# A nanobody against a Streptosporangium XRE-family regulator

The starting design was a nanobody set against a transcriptional regulator from Streptosporangium that carries an XRE-family helix-turn-helix domain. All structures and binding outcomes described here were computed, and none was measured.

Target sequence: MTHLMKRLDEHRRSQGITLVVVAGQLGTYKSTLSKWSSGSDSPLFHRAVAYASAVNARIVLPHQGRVLAEGLDIVDALPDLRRFVGAPYRRMAARVGLHYKTLETFEARTGPRYLSTVEMYAAGLGLSLGMLPAVELAVAP

Starting nanobody: QVQLQESGGGLVQAGGSLRLSCAASGSISSFYIMTWYRQAPGKQREWVATMLIGYPPKYASSVEGRFTLSRDNAKNTVYLQMNSLKPEDTAVYYCNLIQRTRSYWGQGTQVTVSS

A model of the two together, with the target as the first chain:
């Protein structure tokens, strides 16, 4: 799903952070960030994580009111979680309308790790990515 | 890179209680699975219990109802509360951590239950 980058864009706006600032931090262009937010392009996952950090947010994998994993840890958490719950590839693939090789390729780490692929793997386990605000440092009044 | 420290073992009479701790340090993922195993002298290592946040803990049938897992995420520590201990619970208890598709083991802590 493309909702995550749109939500991050909305969060960025609420923080008063311009696309110019985020583009500078990520070493990219505003037009690229706009394509991510509109859903016309899916970023590589590590770039989505960098975007979240630049806007004081965390990408998370929530389940039943808890955060299972966050940030880059999500990529390796998903195969460990699949094995923990005992979900076979064929069942996951059927759930999201994919060929099982797509999930195998994700675990084998051959080829790019797009945000869209991470989202589809999670959906195969009945999960969705989310975002939370970053944990603020304690500041004494 | 990842270090596990078990603690809380000891000698206890049958019917007593102990609380084991497994503290993880080093480069710890936000996602990890922690499992307790035990090994009695001359026996194969036996699965005891598995903890993953957001999922119900799983227990071996021999310990279900007597042992309880809990977790302190701030300390990267999982606890095994062992109640109603029996002599057959006597073993070295090991913790295992799985993260980032890799497995790590602690050194073990001895639990001895006298009759």

Residues are numbered sequentially along each chain, without an antibody numbering scheme. The nanobody lay across a helical stretch of the target, from Asp73 to Val85, and the neighbouring strand residues His63 and Arg66 to Ala69.

In the binder's CDR1, Ser29 and Ser30 hydrogen-bonded to target Asp73, Phe31 rested on Leu68, Ala69, Ala77 and Leu81, and Ile33 met Asp80 and Phe84. In CDR2, Thr50, Leu52, Tyr55 and Lys58 gathered around target Phe84, while Ile53 lay against Arg66. In CDR3, Arg100 formed a salt bridge with target Asp73, and Ile98, Arg100 and Thr101 all contacted Asp80.

Each new design was made from the best one so far, called the parent, and compared with it.

## Ser29His

With Ser29His in CDR1, predicted binding was greatly reduced. The parent's serine had hydrogen-bonded to target Asp73, whereas the variant could not be placed on the target with confidence. Histidine can also donate a hydrogen bond, but its ring may have been too bulky for this spot. Ser29 stayed.

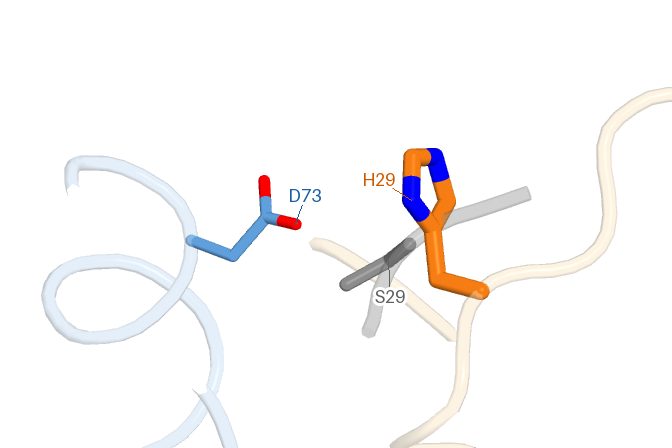
Ser29His beside target Asp73, with the old side chain in gray, the new one in orange and the target's residues in blue. Each close-up shows one of several predicted models, with close polar atoms joined by dashes; a bond that most other predictions lack is treated as absent in the text.

## Ser29Pro

Ser29Pro lowered predicted affinity sharply, and again no reliable complex emerged. Proline has no hydroxyl to offer target Asp73, and its ring restricts the backbone. Taken with the histidine result, this suggested that the loop suited a small, unconstrained residue here. The edit was dropped.

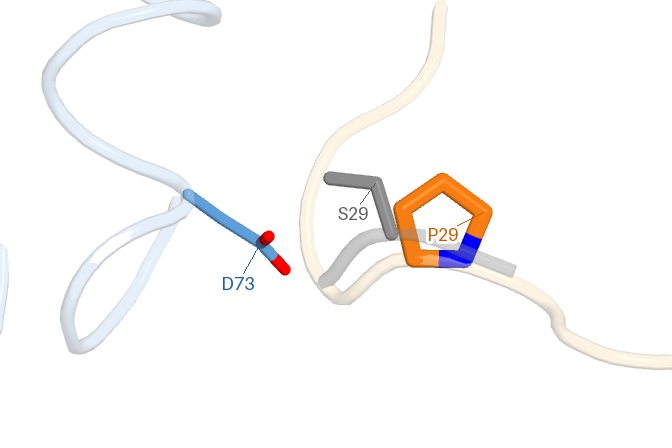
Ser29Pro, shown with target Asp73.

## Ile98Leu

Ile98Leu, in CDR3, left predicted binding essentially unchanged. Leucine lay against target Asp80 as isoleucine had, although the backbone hydrogen bond from binder Arg100 to Asp80 was lost. The two side chains are isomers, and this contact apparently accepted either branching pattern. The parent was retained.

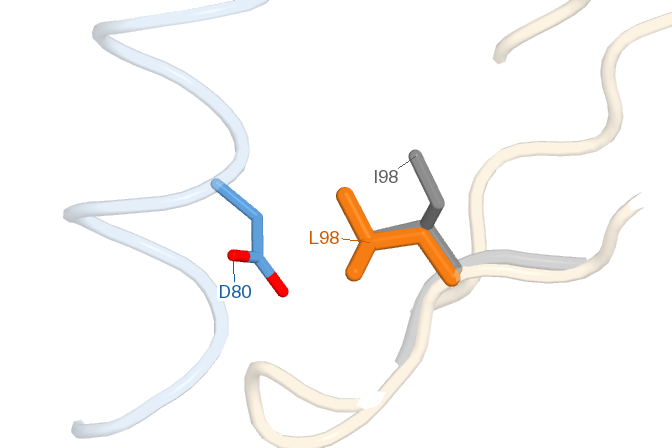
Ile98Leu next to target Asp80.

## Tyr55Leu

The modelled interaction got weaker with Tyr55Leu in CDR2. The tyrosine had bridged the target's strand and helix, touching His63, Leu68, Leu81, Phe84 and Val85. Leucine only grazed His63 and Arg66. Elsewhere, binder Ser29 lost its hydrogen bond to Asp73, and binder Lys58 no longer leaned on Phe84. A hydrophobic side chain alone seemed insufficient, probably because leucine lacks the reach and flat face of the ring. Tyr55 was kept.

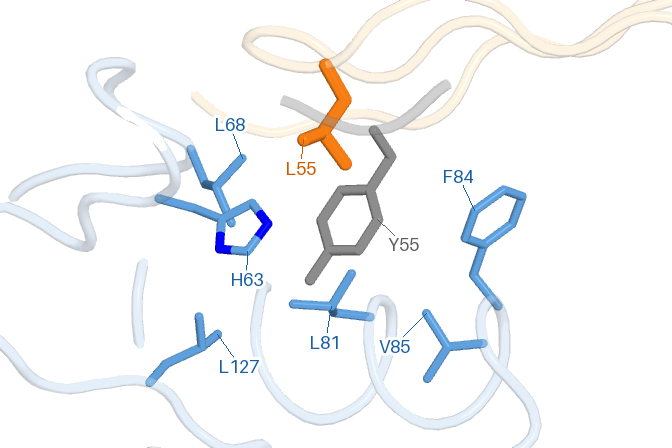
Tyr55Leu among target His63, Leu68, Leu81, Phe84, Val85 and Leu127.

## Leu52Ala/Arg102Gln

The pair Leu52Ala/Arg102Gln raised predicted affinity. In CDR2, alanine still touched target Phe84, as the larger leucine had. In CDR3, neither arginine nor glutamine at position 102 made a lasting contact with the target. Trimming residue 52 may have eased crowding around Phe84, and removing a charge at 102 may have acted indirectly. The contacts did not explain the gain, however, and neither edit was tested alone. Both were carried forward in the new parent.

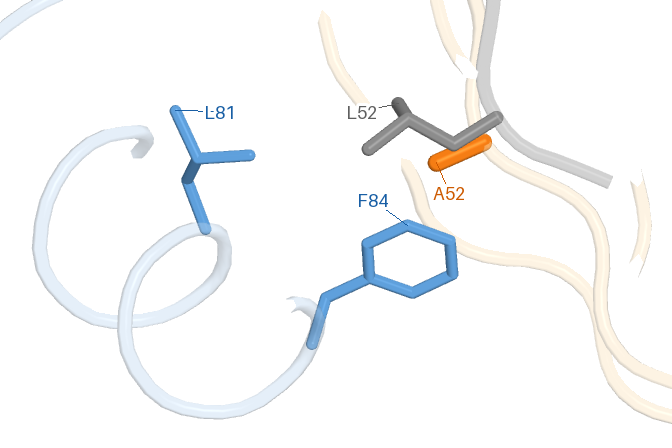
Leu52Ala with target Leu81 and Phe84.

## Ile53Arg

Predicted binding held level with Ile53Arg in CDR2. In this parent, isoleucine rested on target Leu68. Arginine kept that contact, added one with Val67 and hydrogen-bonded to the Val67 backbone. A strand edge offers such backbone partners, but the new bond may only have repaid the cost of ordering a long, flexible side chain. The edit was not adopted.

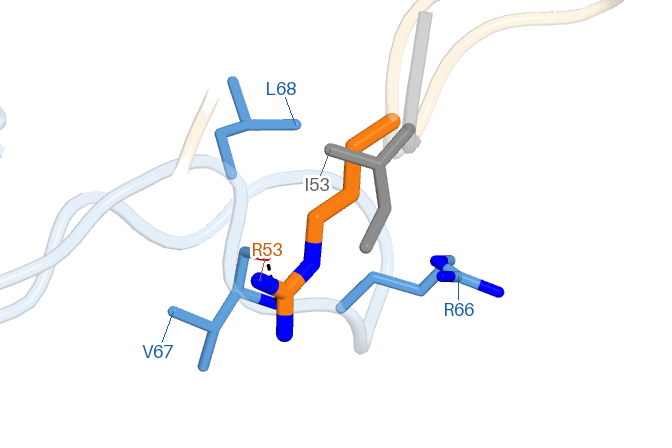
Ile53Arg alongside target Arg66, Val67 and Leu68.

## Ser29Arg/Tyr55Asn

Combining Ser29Arg in CDR1 with Tyr55Asn in CDR2 made the modelled interaction much weaker, and its geometry became uncertain. The parent's Ser29 only brushed target Asp73, so a hydrogen bond there was unlikely to be the whole reason for that position's sensitivity. Tyr55 had covered its largely nonpolar patch, which a short, polar asparagine would be ill suited to fill. Other edits at each position had already lowered predicted affinity, so either could have been responsible. Both were discarded.

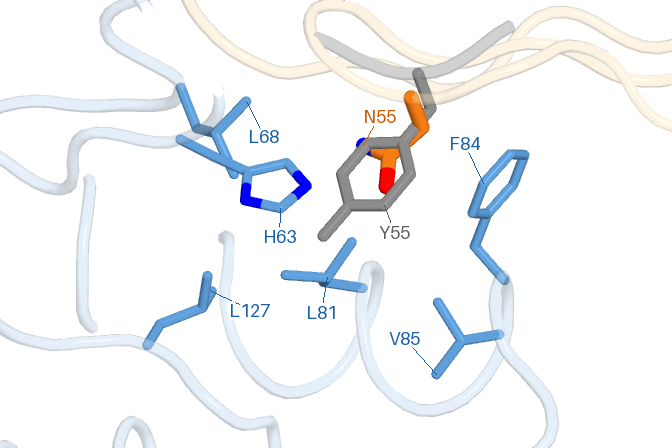
Tyr55Asn, shown with target His63, Leu68, Leu81, Phe84, Val85 and Leu127.

## Thr50Lys

Thr50Lys, at the start of CDR2, improved predicted binding. Both threonine and lysine lay against target Phe84. Binder Lys58 gained a hydrogen bond to the backbone of target Val85, while binder Ser30 gave up its bonds to Asp73 and the Glu70 backbone, suggesting a shift toward the Phe84 end of the site. Lysine's flexible hydrocarbon stem can lie along an aromatic ring and its charge can interact with the ring face, either of which might have helped. This design became the parent.

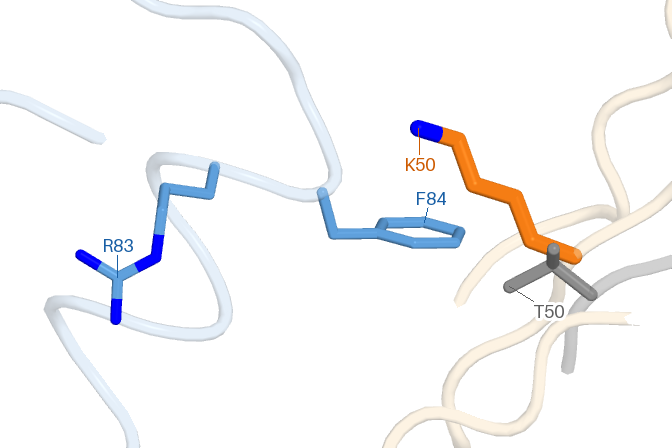
Thr50Lys near target Arg83 and Phe84.

## Ile53Asp

Ile53Asp made no real difference to predicted affinity. Isoleucine's contacts with target Arg66 and Leu68 gave way to a salt bridge with Arg66. The backbone of binder Gly54 gained a hydrogen bond to target His63, but binder Tyr55 lost touch with Leu68. The polar gains plausibly just offset the lost packing. Position 53 had now accepted either charge without benefit, and isoleucine remained.

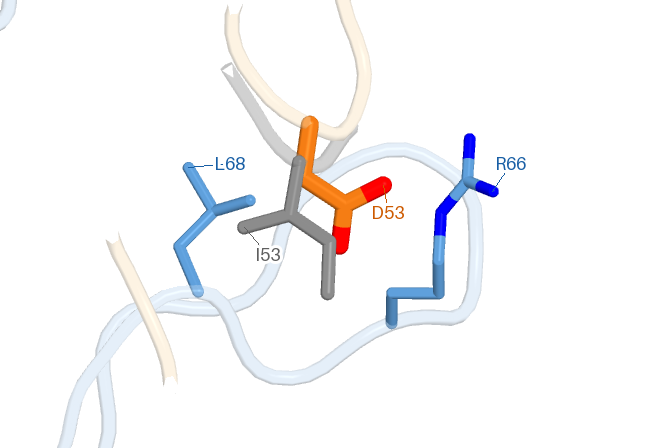
Ile53Asp with target Arg66 and Leu68.

## Tyr55Thr

Predicted affinity was far lower with Tyr55Thr. Of the tyrosine's partners on the target, threonine reached only Phe84. Binder Lys58 lost its bond to the Val85 backbone and binder Ile98 came away from Asp80. Ser30 regained a hydrogen bond to target Asp73, which evidently did not compensate. As with leucine, a shorter side chain seemed unable to span strand and helix. The parent stood.

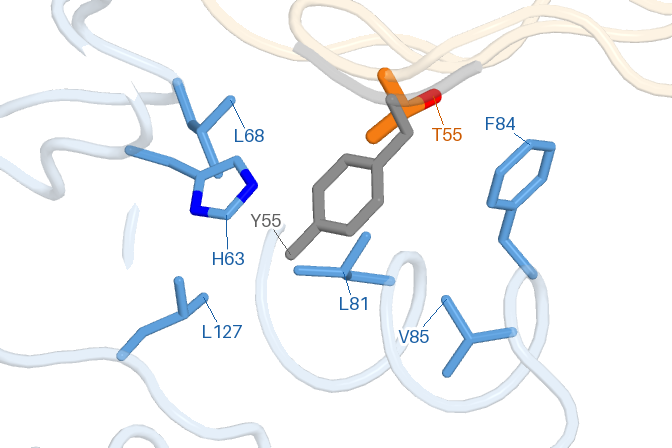
Tyr55Thr amid target His63, Leu68, Leu81, Phe84, Val85 and Leu127.

## Tyr55Asp

Tyr55Asp weakened the modelled interaction severely, leaving no dependable pose to inspect. Aspartate removed the ring that had lain on target Leu68, Leu81, Phe84 and Val85. It would also have brought a charge to that greasy surface, where shedding water is costly. The edit was set aside.

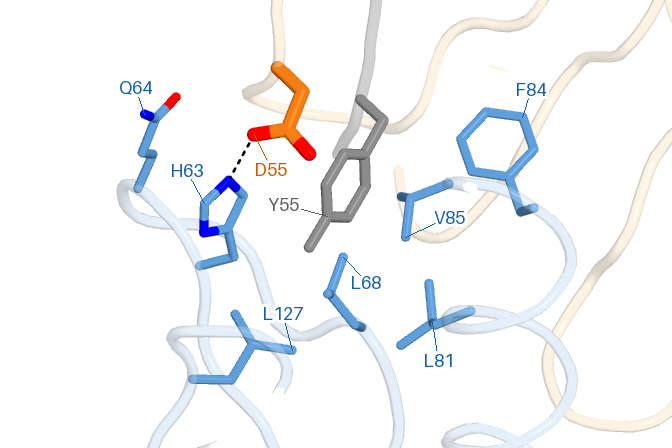
Tyr55Asp, shown with target His63, Gln64, Leu68, Leu81, Phe84, Val85 and Leu127.

## Gly54Arg

After Gly54Arg in CDR2, predicted binding fell steeply. Glycine had only skimmed target His63, Arg66 and Leu68. Arginine pressed against Arg66 and Leu68, bringing its positive charge close to that of Arg66, and binder Lys58 lost its bond to the Val85 backbone. Charge repulsion was a likely cause, though the loop may also have needed glycine's small size and backbone freedom. Gly54 was retained.

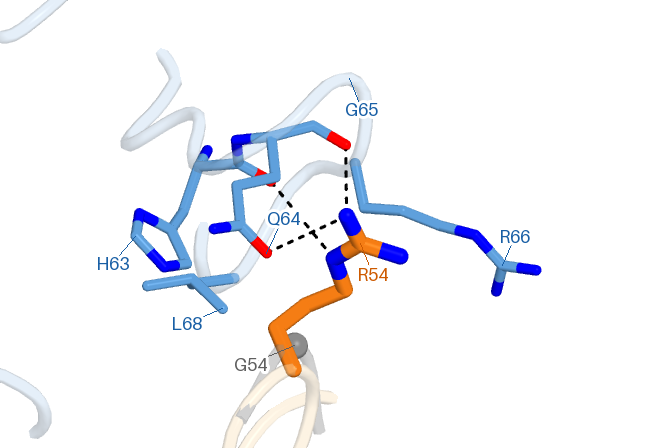
Gly54Arg facing target His63, Gln64, Gly65, Arg66 and Leu68.

## Ile53Pro/Thr101Asp

For Ile53Pro/Thr101Asp, predicted affinity was lower than the parent's. In CDR2, proline kept just a glancing contact with target Leu68, where isoleucine had lain on both Arg66 and Leu68. In CDR3, Thr101 had touched target Asp76 and hydrogen-bonded to Asp80 through its backbone. Aspartate instead formed salt bridges with target Arg83 and Arg109, but sat close to the like charge of Asp80. Binder Tyr55 also lost contact with Leu68, and Ile98 with Asp80.

Repulsion, a stiffened CDR2 or both may have outweighed the new salt bridges. The two effects could not be separated, and neither edit was kept.

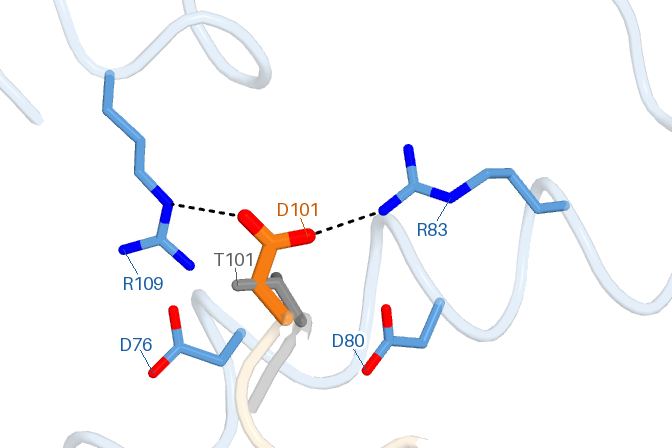
Thr101Asp among target Asp76, Asp80, Arg83 and Arg109.

## Ser30Leu

The modelled interaction got stronger with Ser30Leu in CDR1. The serine had made no persistent target contact since Thr50Lys was introduced. Leucine settled onto the strand at target Val67, Leu68 and Ala69. Binder Phe31 gained a contact with Asp80, while binder Tyr55 lost the one with Leu68. The benefit probably came from replacing an idle polar group with a side chain that could cover nonpolar surface. The edit passed into the new parent.

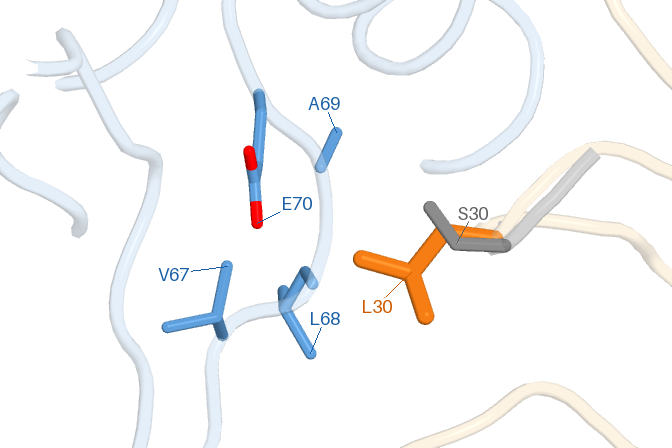
Ser30Leu beside target Val67, Leu68, Ala69 and Glu70.

## Ile53Arg with Leu30 and Lys50 in place

Tried on this parent, Ile53Arg again left predicted binding about where it was. Isoleucine now sat only loosely against target Arg66, Val67 and Leu68. Arginine contacted Leu68 and once more hydrogen-bonded to the Val67 backbone. The repeated result suggested that this was a peripheral position, where an added bond counted for little. The parent did not change.

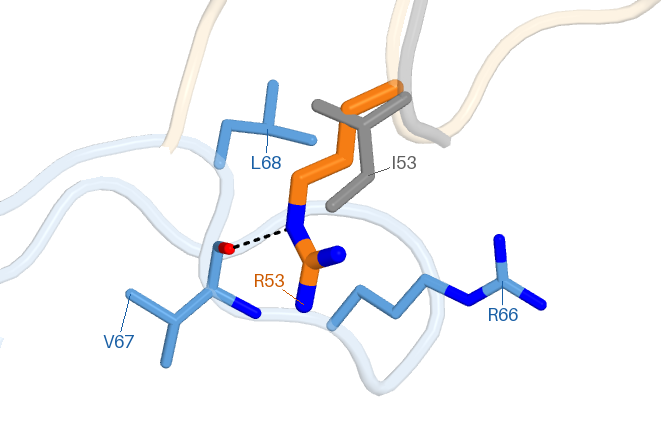
Ile53Arg with target Arg66, Val67 and Leu68.

## Lys50Tyr

Lys50Tyr in CDR2 brought a large drop in predicted affinity. Lysine had lain against target Phe84, but the tyrosine variant yielded no trustworthy arrangement of the two proteins. Aromatic rings often pair well, yet this one may not have fitted a space that accepted both the small threonine and the flexible lysine. Lys50 stayed.

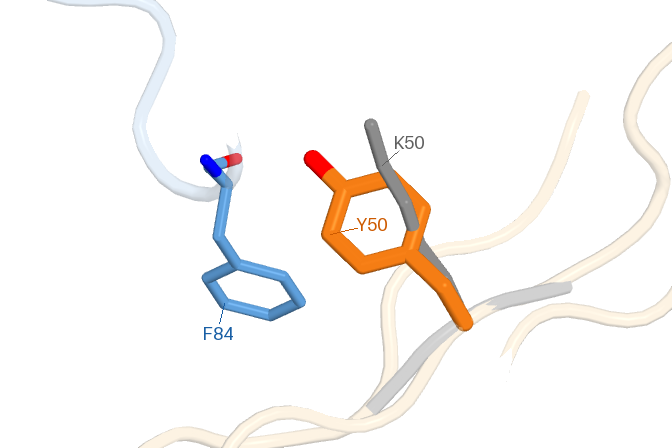
Lys50Tyr with target Phe84, the variant laid onto the earlier design's pose.

## The resulting design

The best design overall was Ser30Leu/Thr50Lys/Leu52Ala/Arg102Gln. Its predicted affinity was far higher than that of the starting nanobody, and its interface was modelled with confidence.

Final nanobody: QVQLQESGGGLVQAGGSLRLSCAASGSISLFYIMTWYRQAPGKQREWVAKMAIGYPPKYASSVEGRFTLSRDNAKNTVYLQMNSLKPEDTAVYYCNLIQRTQSYWGQGTQVTVSS

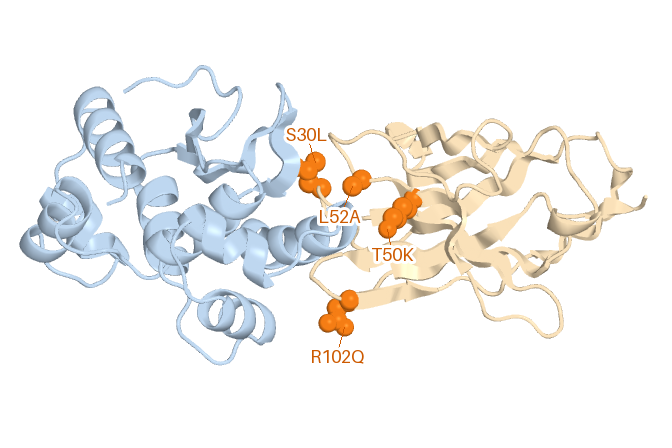
The whole final complex, with the target in pale blue, the binder in pale orange and the side chains that differ from the start as orange spheres.

## What this target wants from a binder

The predictions favored covering the nonpolar surface shared by the target's strand and helix. The binder's Tyr55 was central, spanning target His63, Leu81, Phe84 and Val85, and every smaller replacement tested alone reduced predicted binding. Around target Phe84, the preferred arrangement had a long, flexible lysine at binder position 50 and alanine at 52, although the alanine was only tested together with Gln102. On the strand, a hydrophobic leucine at binder position 30 was favored over serine.

The binder's Phe31, Ile33, Lys58 and Arg100 also carried the interface, with Arg100 pairing with target Asp73, but they were never varied. Position 98 accepted isoleucine or leucine against target Asp80, and position 53 accepted isoleucine, arginine or aspartate.

The predictions argued for keeping the small Ser29 and Gly54, and against a rigid ring at 50 or a positive charge at 54 beside target Arg66. With less certainty, they disfavored proline at 53 and an acid at 101 beside target Asp80, which were only tried together. Side chains that added hydrogen bonds or salt bridges at the margins brought no predicted gain, so the models favored close, well-fitted packing around target Phe84 and along Val67 to Ala69.